The target is a HEAT repeat domain-containing protein.

Target sequence: MSGPDIPLQAFAALLHSDNVATVCRALNMYQVAASYTRLSGGNPLEPLGGEVRLVAREILSRPPVEADEEIRAGFDHLSALNVLTSLAEPEDAELIARVLESTEDEQIRAVATLAAAAVRNQ

Starting minibinder: SIRMFIAFMQFFIPFLKKNRKSDDPQMRKLGKFFVEFGIELIEYLKRDAEEEGDEESVKLAEEVLKDLRELWELVKDV

Modelled complex:
Amino acid sequence: MSGPDIPLQAFAALLHSDNVATVCRALNMYQVAASYTRLSGGNPLEPLGGEVRLVAREILSRPPVEADEEIRAGFDHLSALNVLTSLAEPEDAELIARVLESTEDEQIRAVATLAAAAVRNQ
Amino acid sequence: SIRMFIAFMQFFIPFLKKNRKSDDPQMRKLGKFFVEFGIELIEYLKRDAEEEGDEESVKLAEEVLKDLRELWELVKDV
């Protein structure tokens, strides 16, 4: 059960924003909430975990974004991989492996390695 | 790491400042939740940093808490 009455539909609207920086912020806030579930007595955004997973998968199926004034190059892939460290399912192993094979970005490689390990431990 | 999560909240502050001015009342309530959660998180991480003697992380946490507590005063009645 989630905590206080949180406007989950407003959060979902952030996930589906046309602004990639906004989507990345939502993904990273989800990961923060998921990482500290024992502190807060649960992840209050948990009902949206499946939706977050689907957004992350779609991001990783495209090339990483180029840098702009709001975000660095590849920040969408980095954000998607961050949430997959918590949300990946066994079928995500191939997608994560393709990212590992194609990236020249050390931060993306590090997080993709963590996500791959999370899948293996399932 | 502790410092990475603190730095993320610092990066998130400008978004929260914009979000409180949203025309959508549900977006304002979501922002209120994130400010409240952020305060709890950073207070927890500050205690961990203090126990480890990580003075840089403590200073960073105090800076982020100052911004979050100021935001809380603006959003607490949302």
């Amino acid at each position: 059960m989630s905590g206080p009455d949180i406007p989950l539909q407003a959060f979902a609207a952030l996930l589906h924003s046309d602004n990639v920086a906004t989507v990345c912020r939502a993904l990273n806030m989800y990961q923060v909430a998921a990482s500290y579930t024992r502190l807060s007595g649960g992840n209050p955004l948990e009902p949206l975990g499946g939706e977050v997973r689907l957004v992350a998968r779609e991001i990783l199926s495209r090339p990483p974004v180029e840098a702009d004034e709001e975000i660095r190059a590849g920040f969408d892939h980095l954000s998607a991989l961050n949430v997959l460290t918590s949300l990946a399912e066994p079928e995500d192993a191939e997608l994560i492996a393709r990212v590992l094979e194609s990236t020249e970005d050390e931060q993306i490689r590090a997080v993709a390695t963590l996500a791959a390990a999370a899948v293996r431990n399932q | 790491s502790i410092r990475m999560f603190i730095a993320f909240m610092q990066f998130f502050i400008p978004f929260l400042k914009k979000n409180r001015k949203s025309d959508d009342p549900q977006m304002r309530k979501l922002g209120k939740f994130f400010v409240e959660f952020g305060i709890e998180l950073i207070e927890y991480l500050k205690r961990d940093a203090e126990e480890e003697g990580d003075e840089e992380s403590v200073k960073l946490a105090e800076e982020v808490l100052k911004d979050l507590r100021e935001l809380w005063e603006l959003v607490k009645d949302v």

Every structure and every effect on binding described here is predicted by computation, not measured.

We begin with Q26R+K29M, using the starting design as our template. Both original binder residues touch target P7. The variant ranks worse. It cannot be placed reliably on the target, so we have no new contacts to explain why.

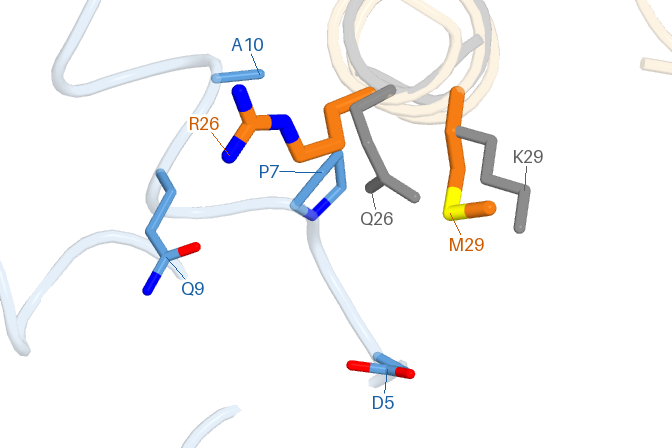
Q26R+K29M overlaid on the template's pose, with old side chains in gray, new ones in orange, and target D5, P7, Q9 and A10 in blue. The close-ups each come from a single predicted structure, whose polar contacts are dashed; only those that persist from model to model count as bonds in the text.

Next comes F5I+F11I+L45A. In the template, F5 lies against target V32 and Y36, binder F11 against target R25, and binder L45 against target Y36. The modelled interface deteriorates, leaving the binding position uncertain. All three side chains shrink, so lost nonpolar surface is a possible cause.

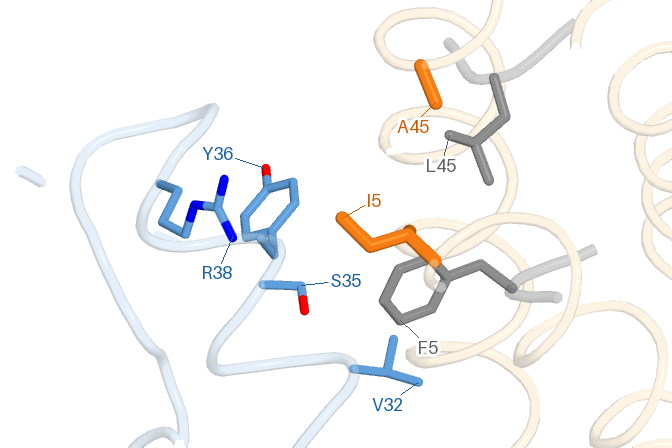
F5I and L45A near target V32, S35, Y36 and R38.

Now take L30W alone. This binder leucine sits among target P7, A10, F11 and L14. The variant is expected to be a weaker binder. No dependable placement emerges, but tryptophan's rigid double ring may be too bulky for this nonpolar hollow.

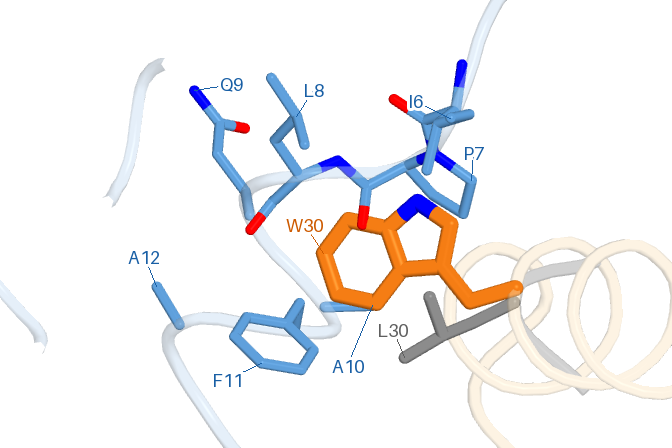
L30W overlaid on the template's pose, beside target P7, A10 and F11.

In F11Y+F12W+L30H, the same leucine changes along with two rings on the binder's first helix. Both rings touch target R25, and F12 also reaches target M29. This ranks worse, with no clear binding arrangement. Burying a polar histidine could be costly, though we cannot separate that from the other changes.

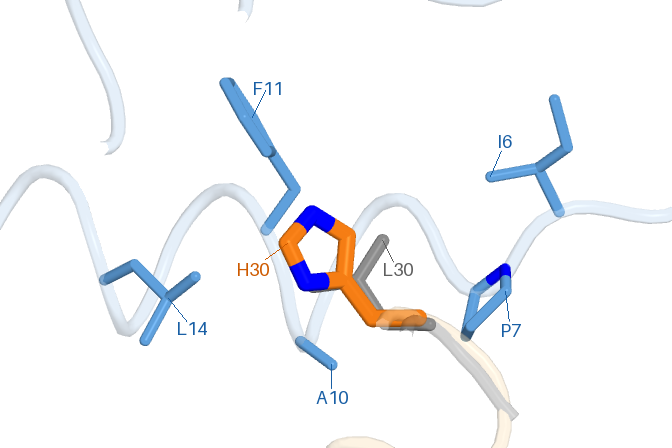
L30H overlaid on the template's pose, among target P7, A10, F11 and L14.

F8L+F33M+Y44L spans both contacting helices. Binder F8 meets target N28, M29 and V32; F33 meets target I6 and P44; and Y44 meets target Y36 and L39. The prediction is for weaker binding. The complex is too uncertain to show which change matters.

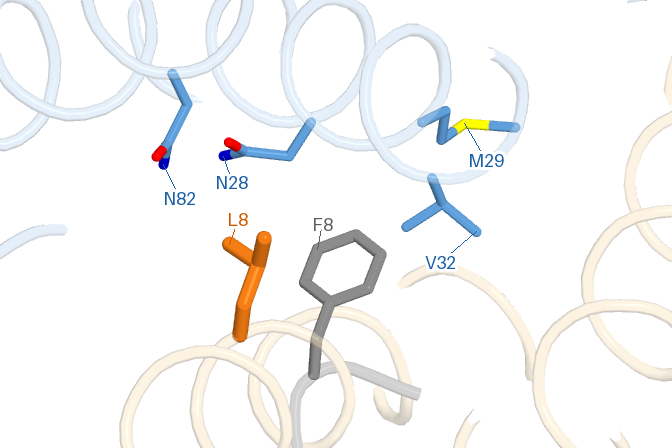
F8L with target N28, M29, V32 and N82.

K29Q+F33M pairs two changes on the second helix, where K29 touches target P7 and F33 touches target I6 and P44. The modelled interface deteriorates. Again there is no trustworthy structure to interpret, and the starting design remains the template.

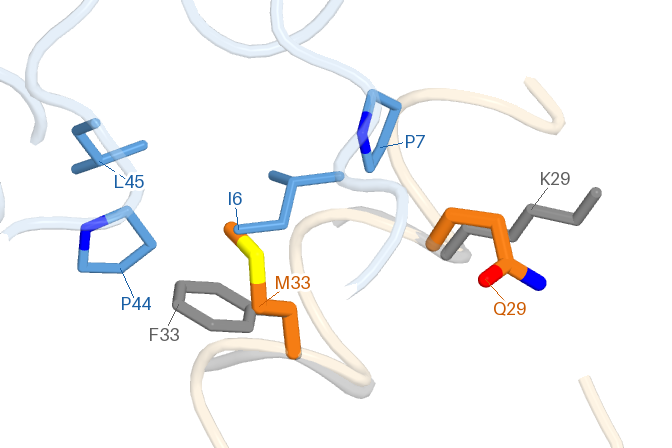
K29Q+F33M overlaid on the template's pose, near target I6, P7, P44 and L45.

Further along that helix, F37I replaces a ring resting on target V32 and A33. The variant ranks better and becomes the template. The isoleucine touches target A33 and Y36, while binder M9 and F34 pick up target V32. Binder F12 also gains target N28, and L30 loses target L14. A smaller side chain here probably lets its neighbours settle more comfortably against the target helix.

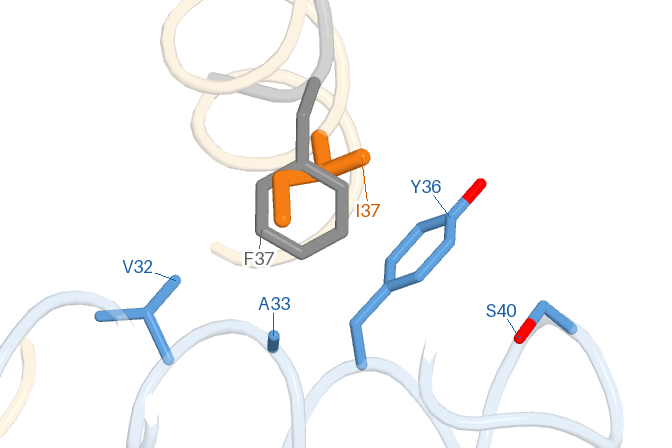
F37I beside target V32, A33, Y36 and S40.

F11Y adds a hydroxyl to a binder ring that now touches target R25 and F75. The ranking is about the same, so the template stays. The tyrosine has no consistent contact, binder M9 and F12 lose contacts, and F34 gains target A33. These shifts do not explain the level result.

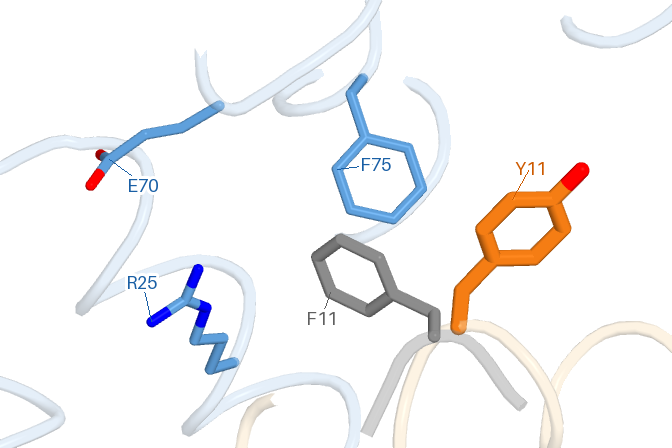
Binder F11Y near target R25, E70 and F75.

Consider F15Q+F33M. Binder F15 lies against target R25 and M29, and F33 against target I6 and P44. This is expected to be a far weaker binder, and its placement is unresolved. Losing the ring at position 15 may uncover nonpolar surface, but this step does not isolate that change.

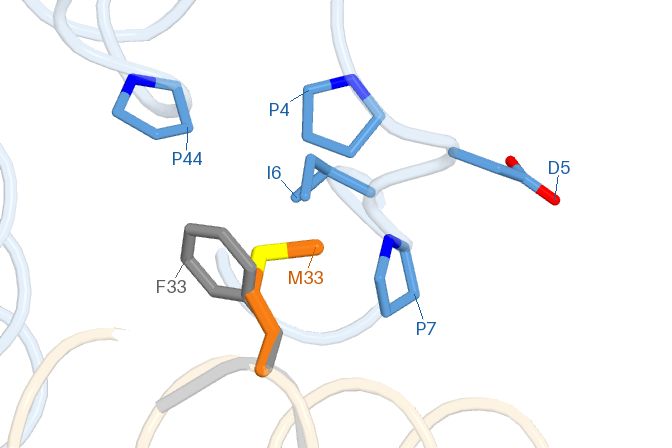
F33M overlaid on the template's pose, with target P4, I6 and P44.

With M27Y+F33V+Y44W, we alter binder M27, next to target A10 and L14; F33, next to target I6 and P44; and Y44, next to target L39. The design ranks far worse. Crowding by the enlarged side chains is conceivable, but without a reliable complex that is a guess.

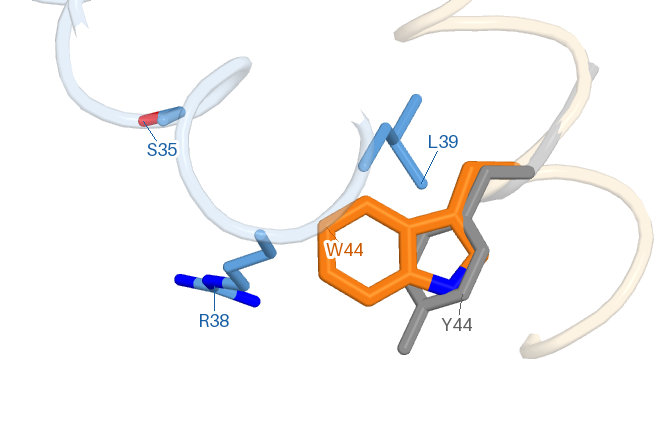
Y44W overlaid on the template's pose, near target S35, R38 and L39.

Back on the first helix, we have F8T+F12L. Binder F8 contacts target N28 and F75, while F12 contacts target R25, N28 and M29. The modelled interface improves greatly, and both changes join the template. T8 keeps target N28, and L12 keeps all its predecessor's partners. Binder F11 gains target C24 and N28, and target A33 passes from binder I37 to F34. Less bulk may let this helix seat better, though the credit belongs to the pair.

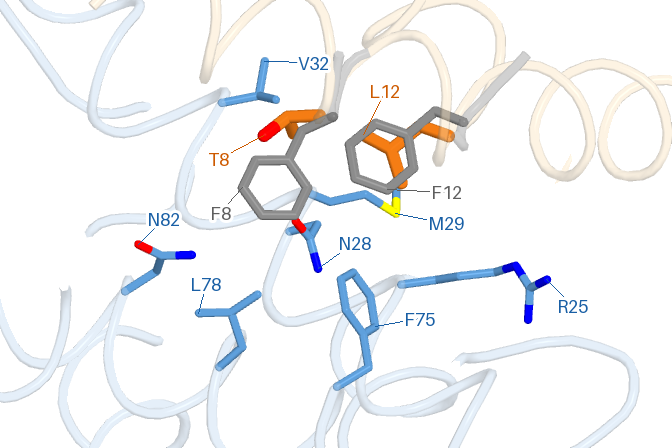
F8T+F12L with target R25, N28, M29, F75 and N82.

The next step is F11V+L12E+M27L. Binder F11 touches target C24, R25, N28, I71 and F75; L12 touches target R25, N28 and M29; and M27 touches target A10 and L14. Predicted binding is much weaker. V11 has no stable partner, and E12 hydrogen-bonds to target N28 but loses target M29, while L27 preserves the old contacts. The lost ring and the charge in a formerly nonpolar position are both plausible causes.

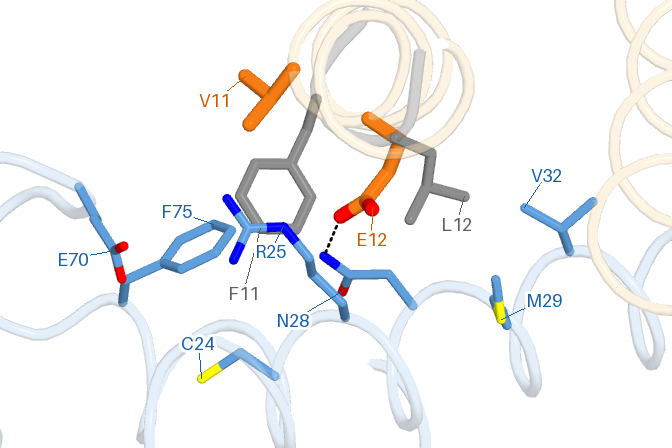
Binder F11V and L12E among target C24, R25, N28, M29 and F75.

F15Y puts a hydroxyl on the binder ring lying against target L14 and R25. The ranking hardly moves, and the template keeps F15. Tyrosine holds both partners and adds target M29, which binder L30 loses. Either ring apparently covers this patch adequately.

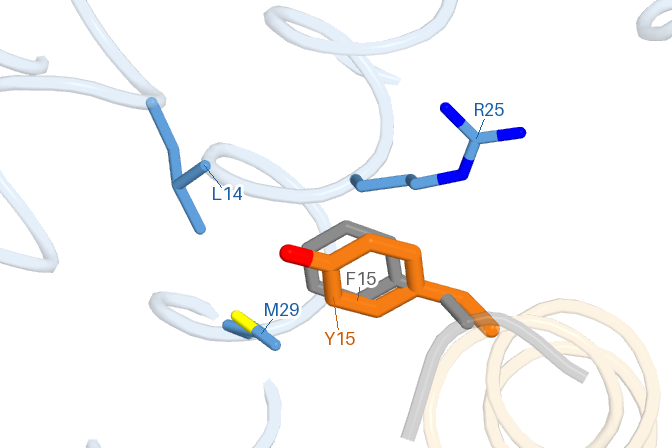
F15Y beside target L14, R25 and M29.

At the same position, F15E exchanges the ring on target L14 and R25 for an acid. The modelled interface deteriorates sharply. Glutamate forms a salt bridge with target R25 and touches target M29, but leaves L14, and binder K18 now sits near the like-charged R25. The ion pair probably cannot repay the lost nonpolar cover and the added repulsion.

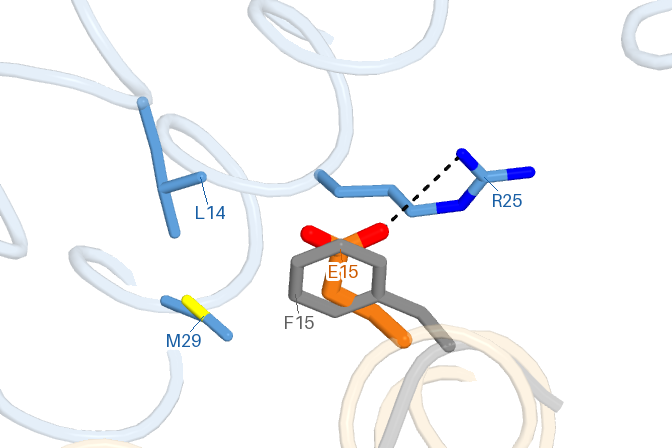
F15E beside target L14, R25 and M29.

Now we try F5Q+F33A+I37M. In this template, F5 has no consistent partner, F33 touches target P44, and I37 touches target V32 and Y36. The variant is expected to be a stronger binder and becomes the template. Q5 hydrogen-bonds to target S35, A33 meets target P4, and M37 spans target P4, I6 and Y36. Elsewhere, binder T8 gains a hydrogen bond to target N82, M4 reaches target V111, and L41 reaches target Y36, although binder F11 leaves target C24, R25 and N28. Alanine may make room for the flexible methionine while glutamine puts an idle position to use, but none is tested alone.

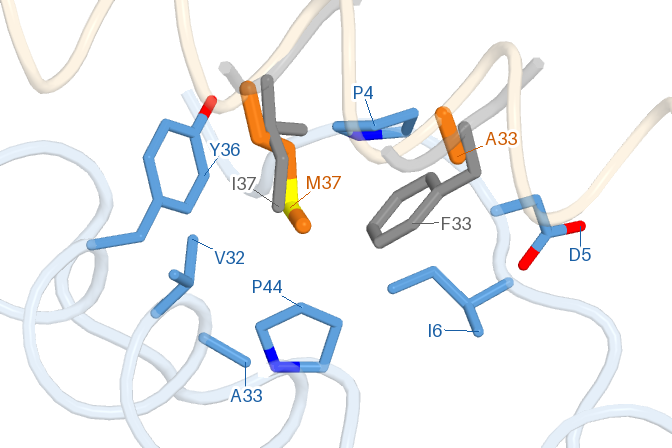
F33A and I37M with target P4, I6, Y36 and P44.

In F15M+E40P+L41R, the original F15 touches target L14, R25 and M29, E40 hydrogen-bonds to target Y36, and L41 rests against target S35 and Y36. This ranks far worse. M15 retains its partners and adds target T22, but P40 only grazes Y36, and R41 leaves that ring while hydrogen-bonding to S35. Binder Q5 and T8 lose their hydrogen bonds, though binder F11 regains target C24 and R25. Proline, which interrupts a helix's backbone hydrogen bonding, is a reasonable suspect.

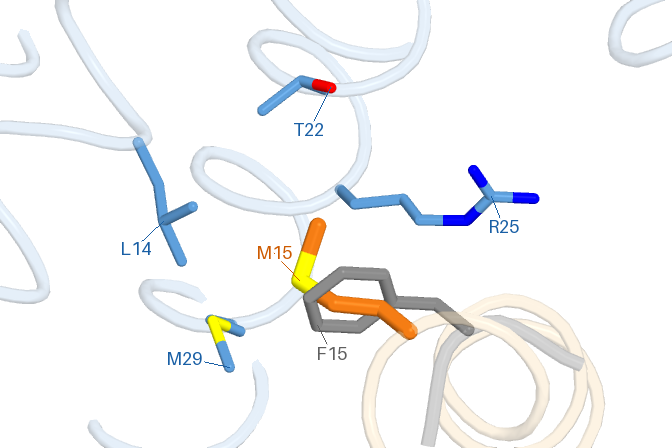
F15M near target L14, T22, R25 and M29.

M27I+Y44E+D77N changes the second helix and a loop. Binder M27 touches target A10 and L14, Y44 hydrogen-bonds to target R38 and touches L39, and D77 has no lasting contact. Expected binding is essentially unchanged, and the template stands. I27 keeps only target L14, N77 stays unengaged, and binder F11 gains target L78. E44 forms a salt bridge with target R38 while still touching L39, which may substitute for the tyrosine's interactions.

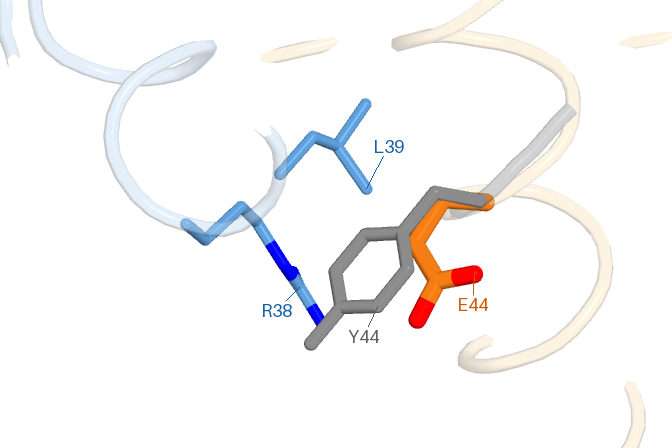
Y44E beside target R38 and L39.

D48Q neutralizes a binder aspartate that forms a salt bridge with target R38. The design ranks about the same, so D48 stays. Glutamine merely brushes the arginine, and binder Y44 loses its hydrogen bond to it. Perhaps water competes well for these polar groups, leaving their pairing little net value.

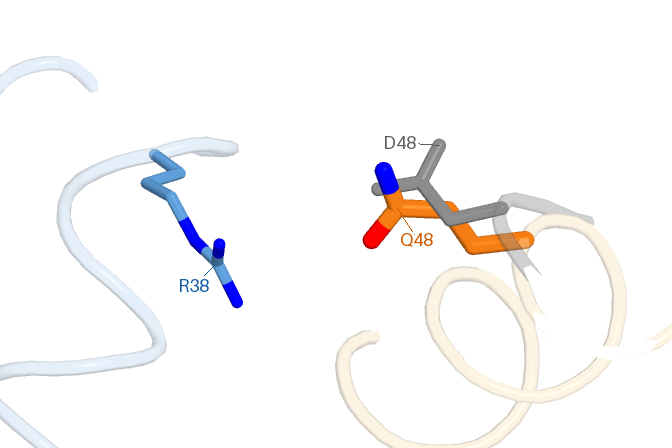
D48Q beside target R38.

M9Y+Q26S replaces binder M9, against target V32, and Q26, against target P7. The modelled interface deteriorates markedly. Y9 still meets V32, but S26 scarcely reaches target P7 and A10. Binder M4 loses target V111, M37 loses target I6, and T8 loses its hydrogen bond to target N82. Such scattered losses suggest that the binder shifts, possibly to accommodate the tyrosine.

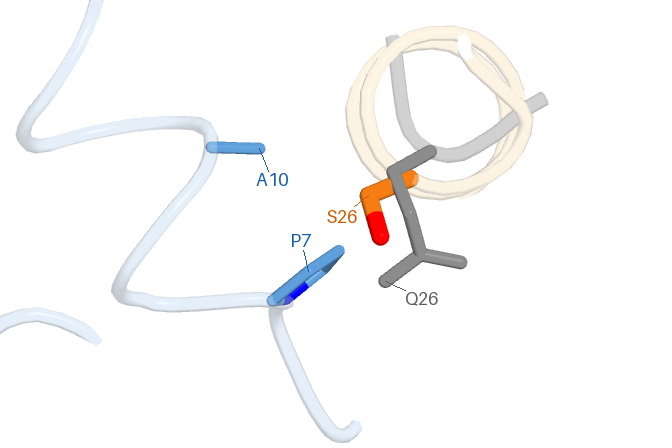
Q26S near target P7 and A10.

The best design overall therefore carries F5Q+F8T+F12L+F33A+F37M, and it ranks far better than the start.

Its sequence is: SIRMQIATMQFLIPFLKKNRKSDDPQMRKLGKAFVEMGIELIEYLKRDAEEEGDEESVKLAEEVLKDLRELWELVKDV

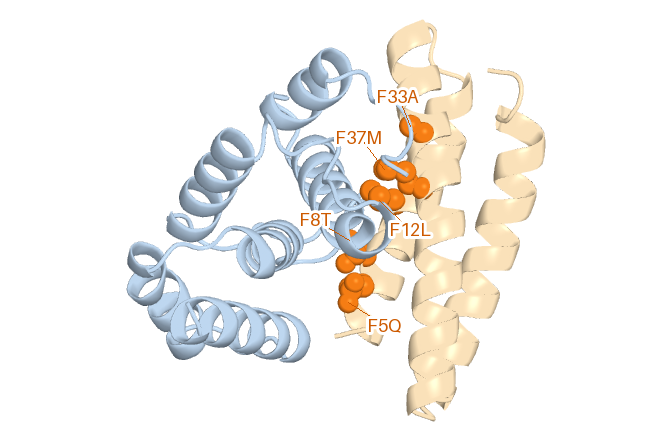
The whole final complex, with the target in pale blue, the binder in pale orange, and side chains that differ from the start as orange spheres.

So what does this target want? The predictions favor a mostly nonpolar face on two helices, with side chains sized to fit. On the first helix, that means L12 against target R25, N28 and M29, and phenylalanine or tyrosine at position 15 over target L14 and R25. A ring at binder position 11, near target F75, also seems worth keeping, as does M9 against target V32. Neutral polar Q5 and T8 supply hydrogen bonds to target S35 and N82, although each arrives together with other changes.

On the second helix, the predictions favor L30 against target P7, A10 and F11, with F34 and L41 continuing the nonpolar surface toward target V32 and Y36. Position 37 fares better with a nonaromatic hydrophobic side chain, and the best combination has methionine there beside a small A33. Binder E40 hydrogen-bonds to target Y36, while positions 44 and 48, near target R38, appear more tolerant.

The predictions argue against tryptophan at binder position 30 and an acid at 15. Less certainly, because the changes come in groups, they also argue against an acid at 12, a bulky ring at 9 and proline within the second helix. In these models, preserving a close nonpolar fit appears to matter more than adding a salt bridge.